Side-chain replacements in a minibinder against a Streptomyces thioredoxin family protein

The target was a thioredoxin family protein from Streptomyces.

Target sequence: MIQVTSSEQYGELLNAEPKVIAMFTAGWCAPAKAITPEFESLSTQYETVAFLSIDIDTNEEVAGQYGASVLPMFIALREGQKVGTLKGADREGLRRMVRVFAAS

Starting binder sequence: SEETRRAAERRAYDSLPAFDEVLEEHGGDEDTDILEVFFALFEEEGDKYAEYVERNGYSEDAYRAHSEFLDLLADIFLEKVKAHVAAKRQ

Co-folded model of the target and the binder:
């Protein structure tokens, strides 16, 4: 799992990685913190997918780009293009998203 | 659970023509449009489930049925993706 620290880093990662799942999170959001261990565990299981953690308070430009209004929010991006969105701390939904996305 | 399985199979098979059309039209164009079909179906079913919960309240049994339904959909579409990828290499 890669913690994004700038919009420049985010752009570089999207250019370098064919498959990305981005989790939008915040330190004040208990549901987002609770699902973070699951997101990290999945990142070690699916090495063909880059797992990004994006704190909306320290990455306002990126968060604004995707309208991260419900936290946590997960976006699957193929070659920099959004192909799927999951809103909320849905562990089963996250596992399903990752399983389908990684196999493609 | 048996009823849920049958519903998932029916929903998936009703969607196969659209899935096959996307594969055909894009000539094996990576898998981006295939993923969009998968995620669109999951979003639609999620919306239906949310409406169900709003009208009937939360039930653990209904959530498990919903989750099983989506897992079965994912399994069916992943099988189609694997077959498509195998055919593309020939």
């Amino acid at each position: 799992m890669i913690q994004v620290t700038s919009s420049e880093q985010y752009g570089e990662l999207l250019n370098a990685e064919p498959k990305v799942i981005a989790m939008f999170t915040a330190g004040w959001c208990a549901p987002a913190k609770a699902i973070t261990p699951e997101f990290e565990s999945l990142s070690t299981q699916y090495e063909t997918v880059a797992f990004l953690s994006i704190d909306i308070d320290t990455n306002e430009e990126v968060a604004g780009q995707y309208g991260a209004s419900v936290l946590p929010m997960f976006i699957a991006l193929r070659e920099g293009q959004k192909v799927g969105t999951l809103k909320g701390a849905d562990r089963e939904g996250l596992r399903r998203m990752v399983r389908v996305f990684a196999a493609s | 659970s048996e009823e849920t399985r049958r519903a998932a199979e029916r929903r998936a098979y009703d969607s196969l023509p659209a899935f096959d059309e996307v594969l055909e039209e894009h000539g094996g164009d990576e898998d981006t449009d295939i993923l969009e079909v998968f995620f669109a179906l999951f979003e639609e079913e999620g919306d239906k489930y949310a409406e169900y919960v709003e009208r009937n309240g939360y039930s653990e049994d209904a959530y498990r049925a919903h989750s099983e339904f989506l897992d079965l959909l994912a399994d069916i579409f992943l099988e189609k993706v694997k077959a498509h990828v195998a055919a593309k290499r020939q």

All structures and binding effects described here were computed, and none was measured.

The first candidate had tyrosine in place of Asp75, a residue on binder helix 3 that formed a salt bridge with target Arg99. It was predicted to bind less avidly than its parent, the starting design, and was set aside. Tyr75 could not be placed reliably, but losing the negative charge beside the arginine was the likely cost.

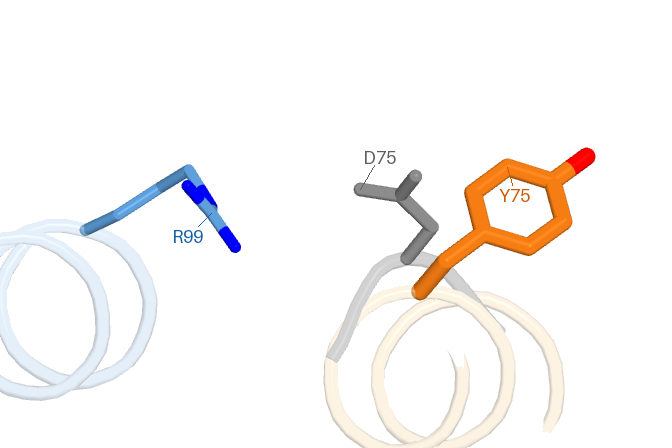
Tyrosine in place of binder Asp75 near target Arg99, with the old side chain gray, the new one orange and the target residue blue. Here and below, any dashes link polar atoms that lie close in one sampled model; only those that persist from model to model count as bonds in the text.

Next came tryptophan in place of Asp71, which reached from binder helix 3 to form salt bridges with target Arg96 and Arg99, close to the like charge of target Glu92. Predicted recognition of the target deteriorated sharply, and the parent stayed. The new geometry was uncertain, but a bulky, neutral ring presumably could not stand in for the carboxylate.

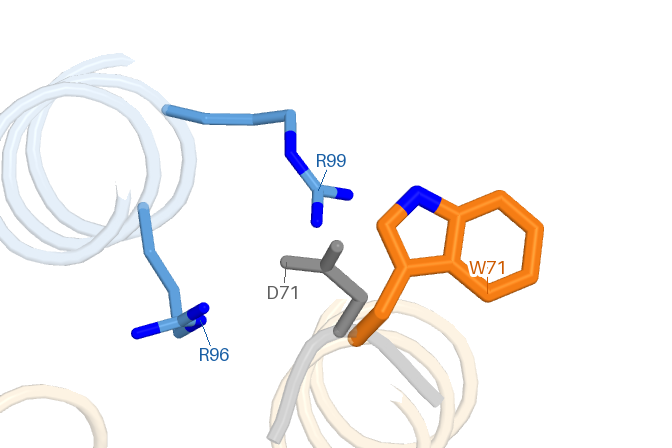
Tryptophan in place of binder Asp71, overlaid on the parent's pose, with target Arg96 and Arg99.

The third candidate combined leucine in place of Glu36, which rested against target Val83 from binder helix 2, with glutamine in place of Ser67 on helix 3, which hydrogen-bonded to target Arg96. The modelled hold on the target tightened, and this became the parent. Leu36 still met Val83, while Gln67 kept the hydrogen bonding and also reached target Glu92. A nonpolar partner for valine or glutamine's longer reach could have helped.

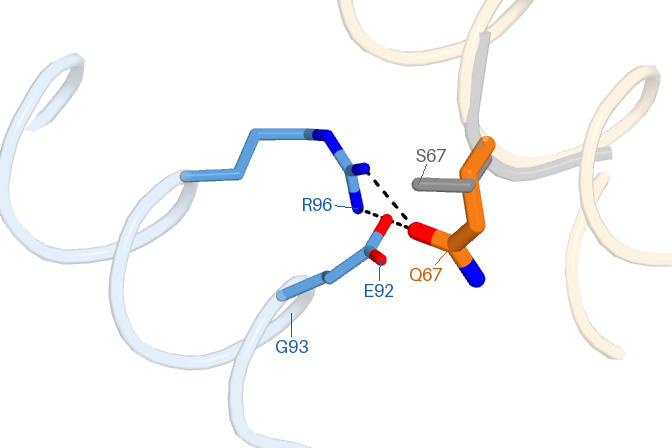
Glutamine in place of binder Ser67, with target Glu92, Gly93 and Arg96.

Threonine was then put in place of Asp31 on binder helix 2, which lay against target Arg78 in a salt bridge. Predicted affinity rose, and the replacement was carried forward. Thr31 touched target Arg78 and Ser104, binder Leu35 gained target Val100, and binder Phe42 gained target Leu86 and Gly93. Closer packing along the helix apparently outweighed the lost charge pair.

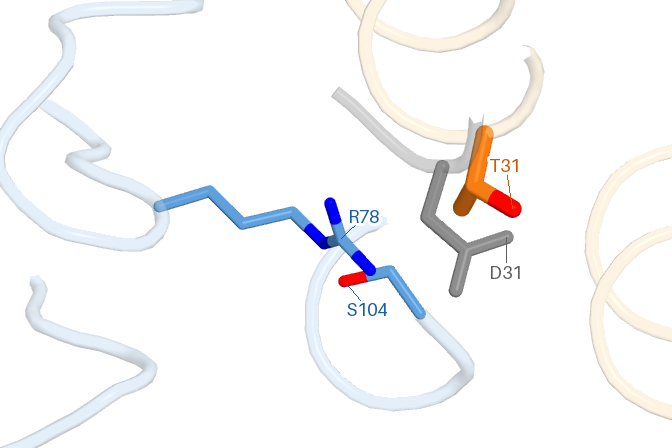
Threonine in place of binder Asp31, with target Arg78 and Ser104.

The fifth candidate had glutamate in place of Phe39 on binder helix 2 and leucine in place of Val81 on helix 3. The ring had covered target Val83, Gly84 and Met97, and the valine had touched target Ala103 and Ser104. The pair was computed to be detrimental to binding and was dropped. Glu39 kept Gly84 and hydrogen-bonded to the backbone of target Thr85, while Leu81 made no lasting contact. Lost nonpolar packing at either site may have been responsible.

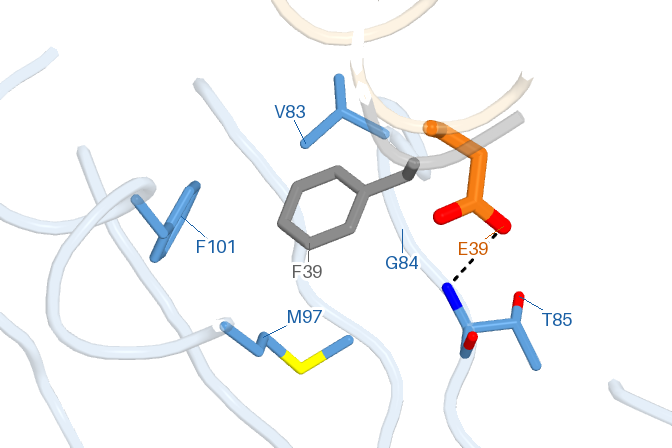
Glutamate in place of binder Phe39, with target Val83, Gly84, Thr85, Met97 and Phe101.

Another candidate put asparagine in place of the same Phe39 and arginine in place of Leu36, which also touched target Val83. It was predicted to hold on about as tightly as the parent, which was retained. Asn39 touched target Gly84 and hydrogen-bonded to the target backbone at Thr85, while Arg36 kept Val83 and bonded to that backbone at Lys82. These polar contacts perhaps offset the missing ring.

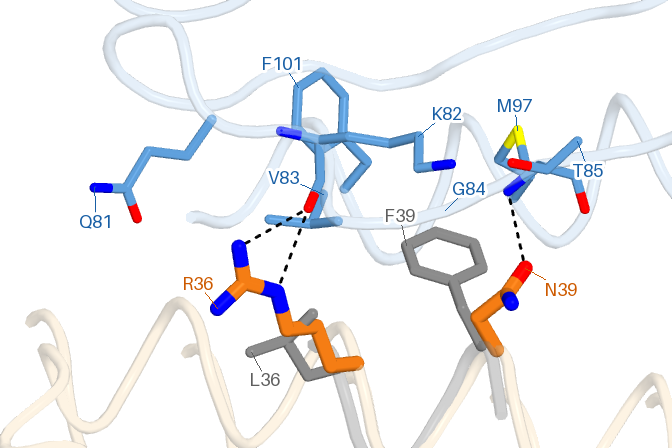
Asparagine in place of binder Phe39 and arginine in place of Leu36, with target Lys82, Val83, Gly84 and Thr85.

The seventh candidate had tryptophan in place of Thr31 and aspartate in place of Thr32 on binder helix 2. Thr31 had touched target Arg78 and Ser104, and Thr32 had hydrogen-bonded to that arginine. This binder was expected to bind less avidly than the parent and was discarded. Trp31 kept the same partners, and Asp32 formed a salt bridge with Arg78 and touched target Val83. However, the packing that binder Leu35 and Phe42 had gained with Thr31 disappeared, suggesting a differently seated helix.

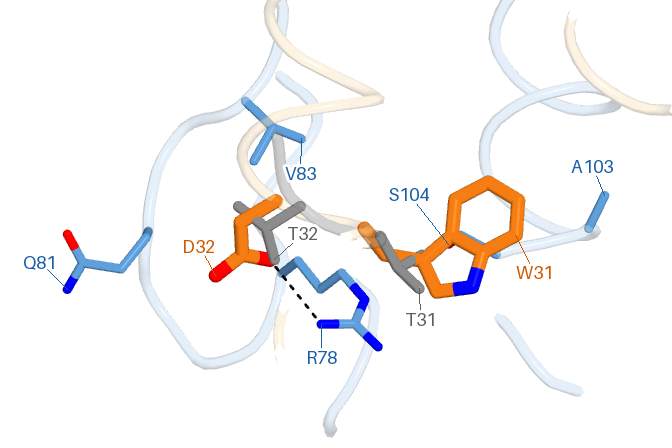
Tryptophan in place of binder Thr31 and aspartate in place of Thr32, with target Arg78, Val83 and Ser104.

Isoleucine then went in place of both Leu36 and Phe38 on binder helix 2, which had touched target Val83 and Val100, respectively. Predicted recognition improved, giving a new parent. Ile36 stayed on Val83 and Ile38 only grazed Val100, but binder Phe39 now reached target Val100 and Phe101. Binder Phe42 traded target Leu86 and Gly93 for Arg96, and binder Leu35 lost Val100. The replacements may have let Phe39 settle further into the hydrophobic patch.

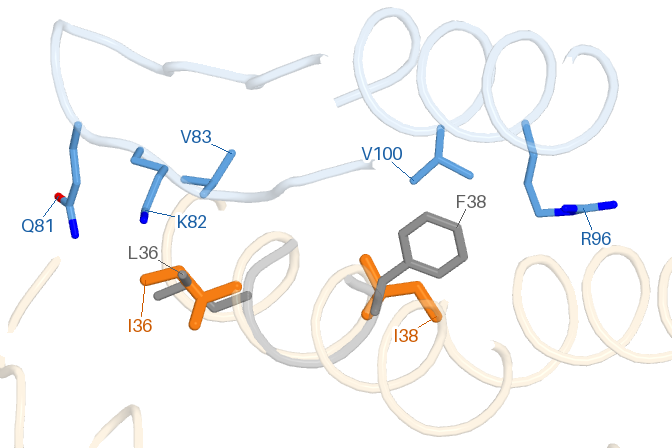
Isoleucine in place of binder Leu36 and Phe38, with target Val83, Arg96 and Val100.

The ninth candidate carried glutamate in place of Tyr13 on binder helix 1 and phenylalanine in place of Ile34 on helix 2. Neither old residue had touched the target consistently. The computed hold tightened, and both replacements were carried forward. Glu13 still had no regular partner, whereas Phe34 lay against target Val100. That added nonpolar contact was a plausible cause, although neither replacement was tried alone.

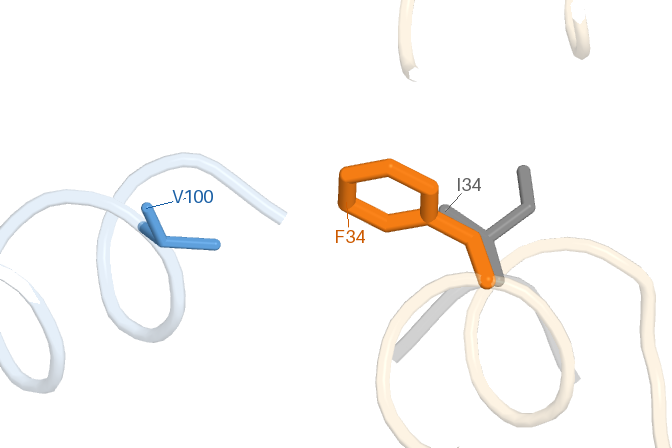
Phenylalanine in place of binder Ile34, with target Val100.

On binder helix 3, serine was put in place of Leu70, which leaned on target Arg96, and glycine in place of Asp75, the partner of target Arg99. Predicted affinity fell, so the parent stood. Ser70 still touched Arg96, but Gly75 offered no lasting contact. The missing salt bridge, the smaller side chain at 70 and glycine's tendency to destabilize helices could each have contributed.

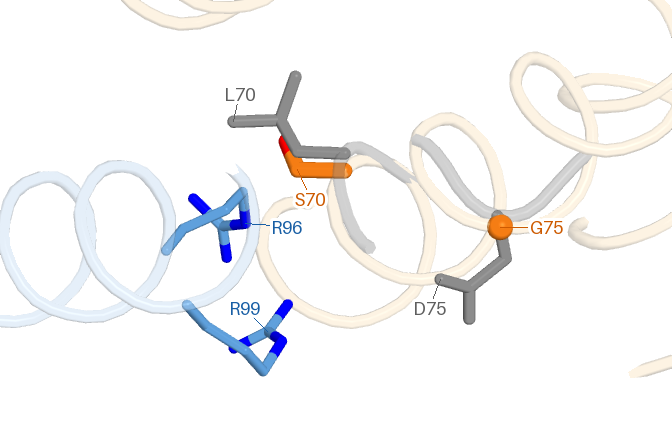
Serine in place of binder Leu70 and glycine in place of Asp75, with target Arg96 and Arg99.

The eleventh candidate had glycine in place of Ile36, which touched target Val83, and serine in place of Asp71, which paired with target Arg96 and Arg99. The combination was predicted to be strongly detrimental and was not kept. Both new residues scarcely reached those partners, so the binder probably suffered from giving up nonpolar packing and charge pairing together.

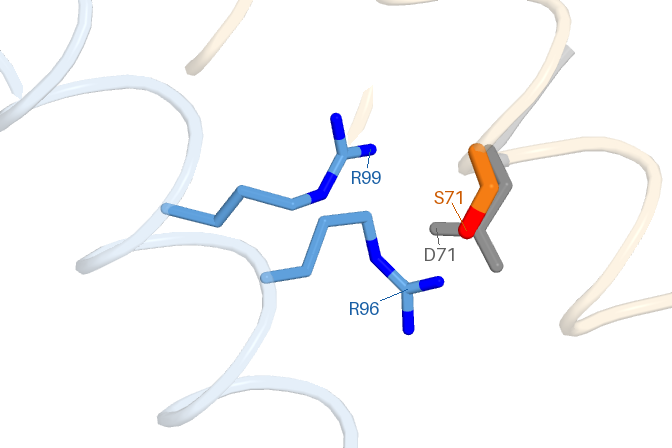
Serine in place of binder Asp71, with target Arg96 and Arg99.

Next, glutamate in place of the same Asp71 accompanied isoleucine in place of Phe39, whose ring by then spanned target Val83, Gly84, Met97, Val100 and Phe101. The modelled binder held on far more loosely than the parent and was dropped. Glu71 preserved the salt bridges, but Ile39 reached only Val83 and Gly84, and binder Gln67 lost its backbone hydrogen bond with target Arg96. Poorer coverage of the patch, or a shift caused by the longer acid, could have explained the loss.

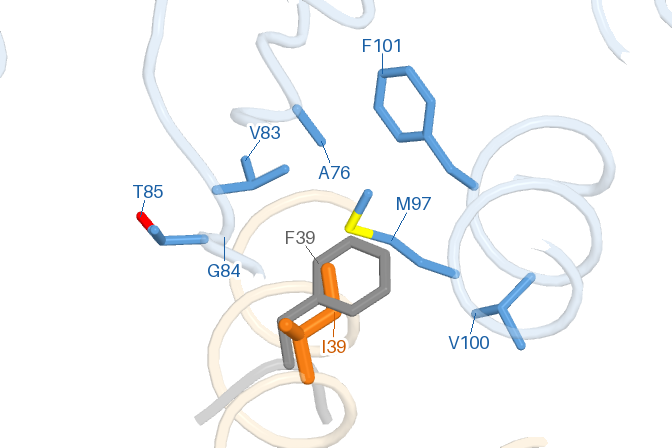
Isoleucine in place of binder Phe39, with target Val83, Gly84, Met97, Val100 and Phe101.

The thirteenth candidate had leucine in place of that Phe39 and methionine in place of Leu35, a helix 2 neighbor touching target Val83, Phe101 and Ser104. It was expected to bind about as avidly as the parent, which remained. Leu39 kept the ring's partners except Gly84, and Met35 added target Val100. Nearby binder residues lost contacts with target Arg78, while binder Asp47 gained a salt bridge with target Lys87. Aliphatic side chains seemed able to cover the patch too.

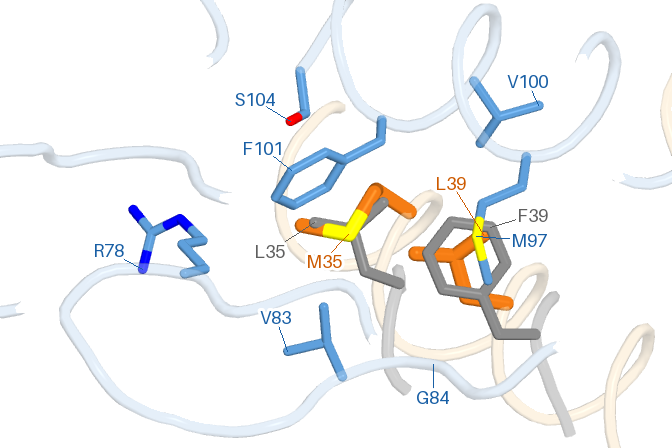
Leucine in place of binder Phe39 and methionine in place of Leu35, with target Val83, Met97, Val100 and Phe101.

Isoleucine was then tried in place of Glu43 on binder helix 2, which only brushed target Thr85. Predicted recognition continued essentially unaltered, and the parent was kept. Ile43 made similarly faint contact, suggesting that the position was too peripheral to matter much.

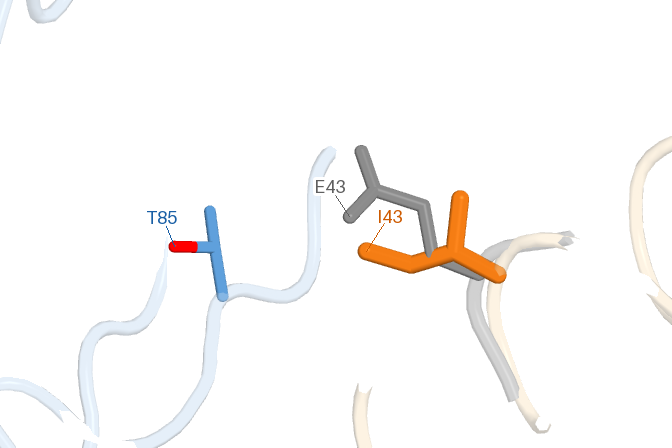
Isoleucine in place of binder Glu43, with target Thr85.

The fifteenth candidate put tyrosine in place of Asp29, in a binder loop, and glutamine in place of Thr32. These had held target Arg78 through a salt bridge and a hydrogen bond, respectively. The modelled hold loosened greatly, and the parent stayed. Tyr29 found no stable partner, while Gln32 hydrogen-bonded to the Arg78 backbone and touched target Arg78, Gln81 and Val83. Binder Phe34 also left target Val100. The new contacts apparently could not make up for the lost ones, notably the charge pair.

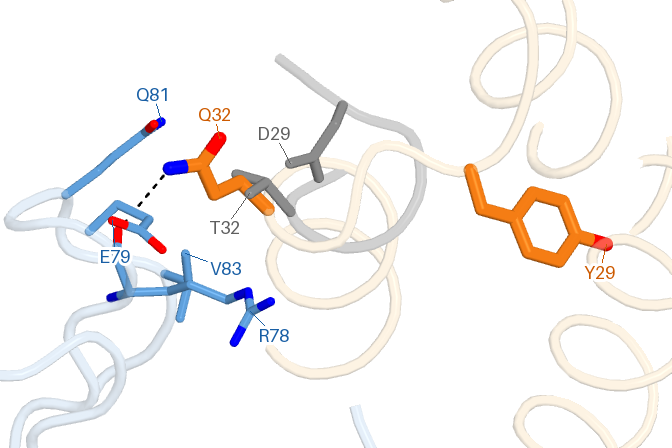
Glutamine in place of binder Thr32 and tyrosine in place of Asp29, with target Arg78, Gln81 and Val83.

Threonine in place of Phe39, which covered the patch around target Met97, came with lysine in place of Ala74 on binder helix 3, which skimmed target Arg99 and Val100. Predicted affinity fell steeply, and neither was kept. No dependable bound arrangement emerged, so contacts could not explain the result. Threonine may have fitted the patch poorly, or Arg99 may have repelled the lysine.

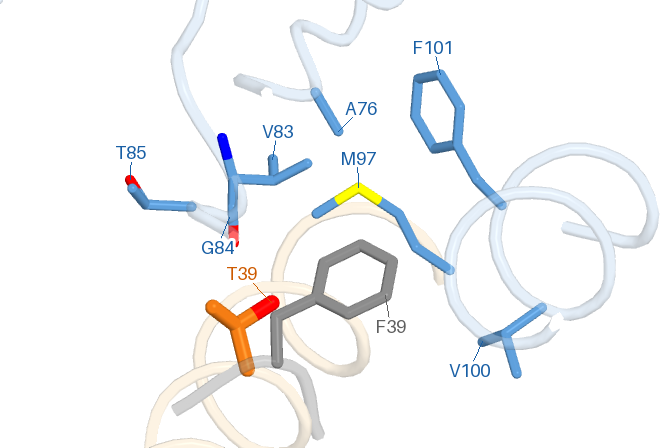
Threonine in place of binder Phe39, overlaid on the parent's pose, with target Val83, Met97, Val100 and Phe101.

The seventeenth candidate had glutamine in place of Thr31, which touched target Arg78 and Ser104, and tryptophan in place of Leu35, which touched target Val83, Phe101 and Ser104. The pair was computed to be roughly neutral for binding and was not adopted. Gln31 hydrogen-bonded to the target backbone at Ala103 and Ser104, and Trp35 did so at Val100 while lying against target Lys19, Arg78, Val83 and Phe101. This edge seemed to accommodate larger residues without rewarding them.

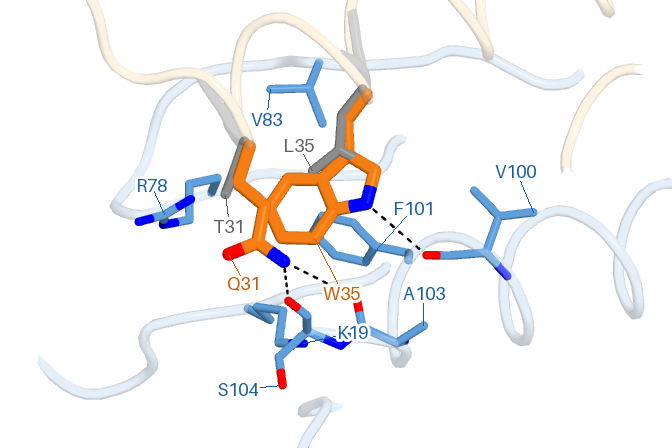
Tryptophan in place of binder Leu35 and glutamine in place of Thr31, with target Arg78, Val83, Phe101 and Ser104.

Phenylalanine was then put in place of Gln67, which touched target Glu92 and hydrogen-bonded to target Arg96, with histidine in place of Asp75, the partner of target Arg99. The binder was predicted to hold on more loosely than the parent and was set aside. Phe67 touched the same residues without hydrogen bonding, and His75 made no persistent contact. Either loss of polar pairing could have been the cause.

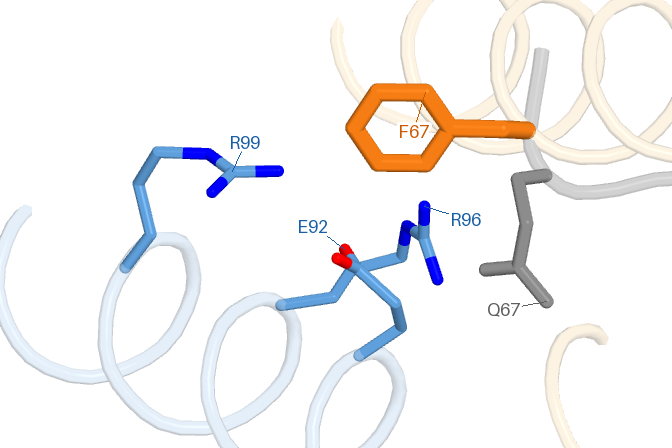
Phenylalanine in place of binder Gln67, with target Glu92, Arg96 and Arg99.

The best design overall was the ninth candidate, which differed from the start by carrying Glu13, Thr31, Phe34, Ile36, Ile38 and Gln67. Its predicted binding was far better than that of the start, and its interface was modelled with confidence.

Final binder sequence: SEETRRAAERRAEDSLPAFDEVLEEHGGDETTDFLIVIFALFEEEGDKYAEYVERNGYSEDAYRAHQEFLDLLADIFLEKVKAHVAAKRQ

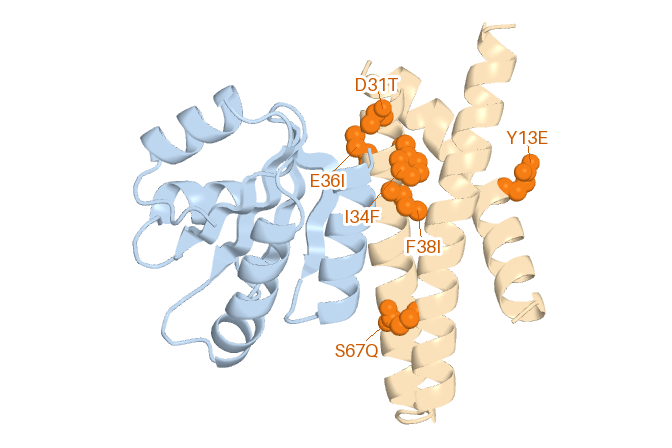
The whole final complex, with the target pale blue, the binder pale orange and the side chains that differ from the start as orange spheres.

The predictions favored a binder that laid nonpolar side chains from helix 2, namely Phe34, Leu35, Ile36, Phe39 and Phe42, over target Val83, Gly84, Met97, Val100 and Phe101. Phenylalanine suited binder position 39, although leucine and even asparagine were tolerated alongside a second replacement. Around that patch, the predictions favored acids and hydrogen-bonding groups facing the target's arginines: binder Asp71 for Arg96 and Arg99, Asp75 for Arg99, Gln67 for Arg96, and Asp29 and Thr32 for Arg78. Binder position 31 was an exception, where threonine did better than aspartate.

The clearest things to avoid, according to the predictions, were bulky neutral residues in place of binder Asp71 or Asp75. Paired replacements also argued, less directly, against removing binder Asp29, shrinking position 36 to glycine, giving up hydrogen bonding at 67, placing lysine at 74, or putting glutamate or a beta-branched residue at 39.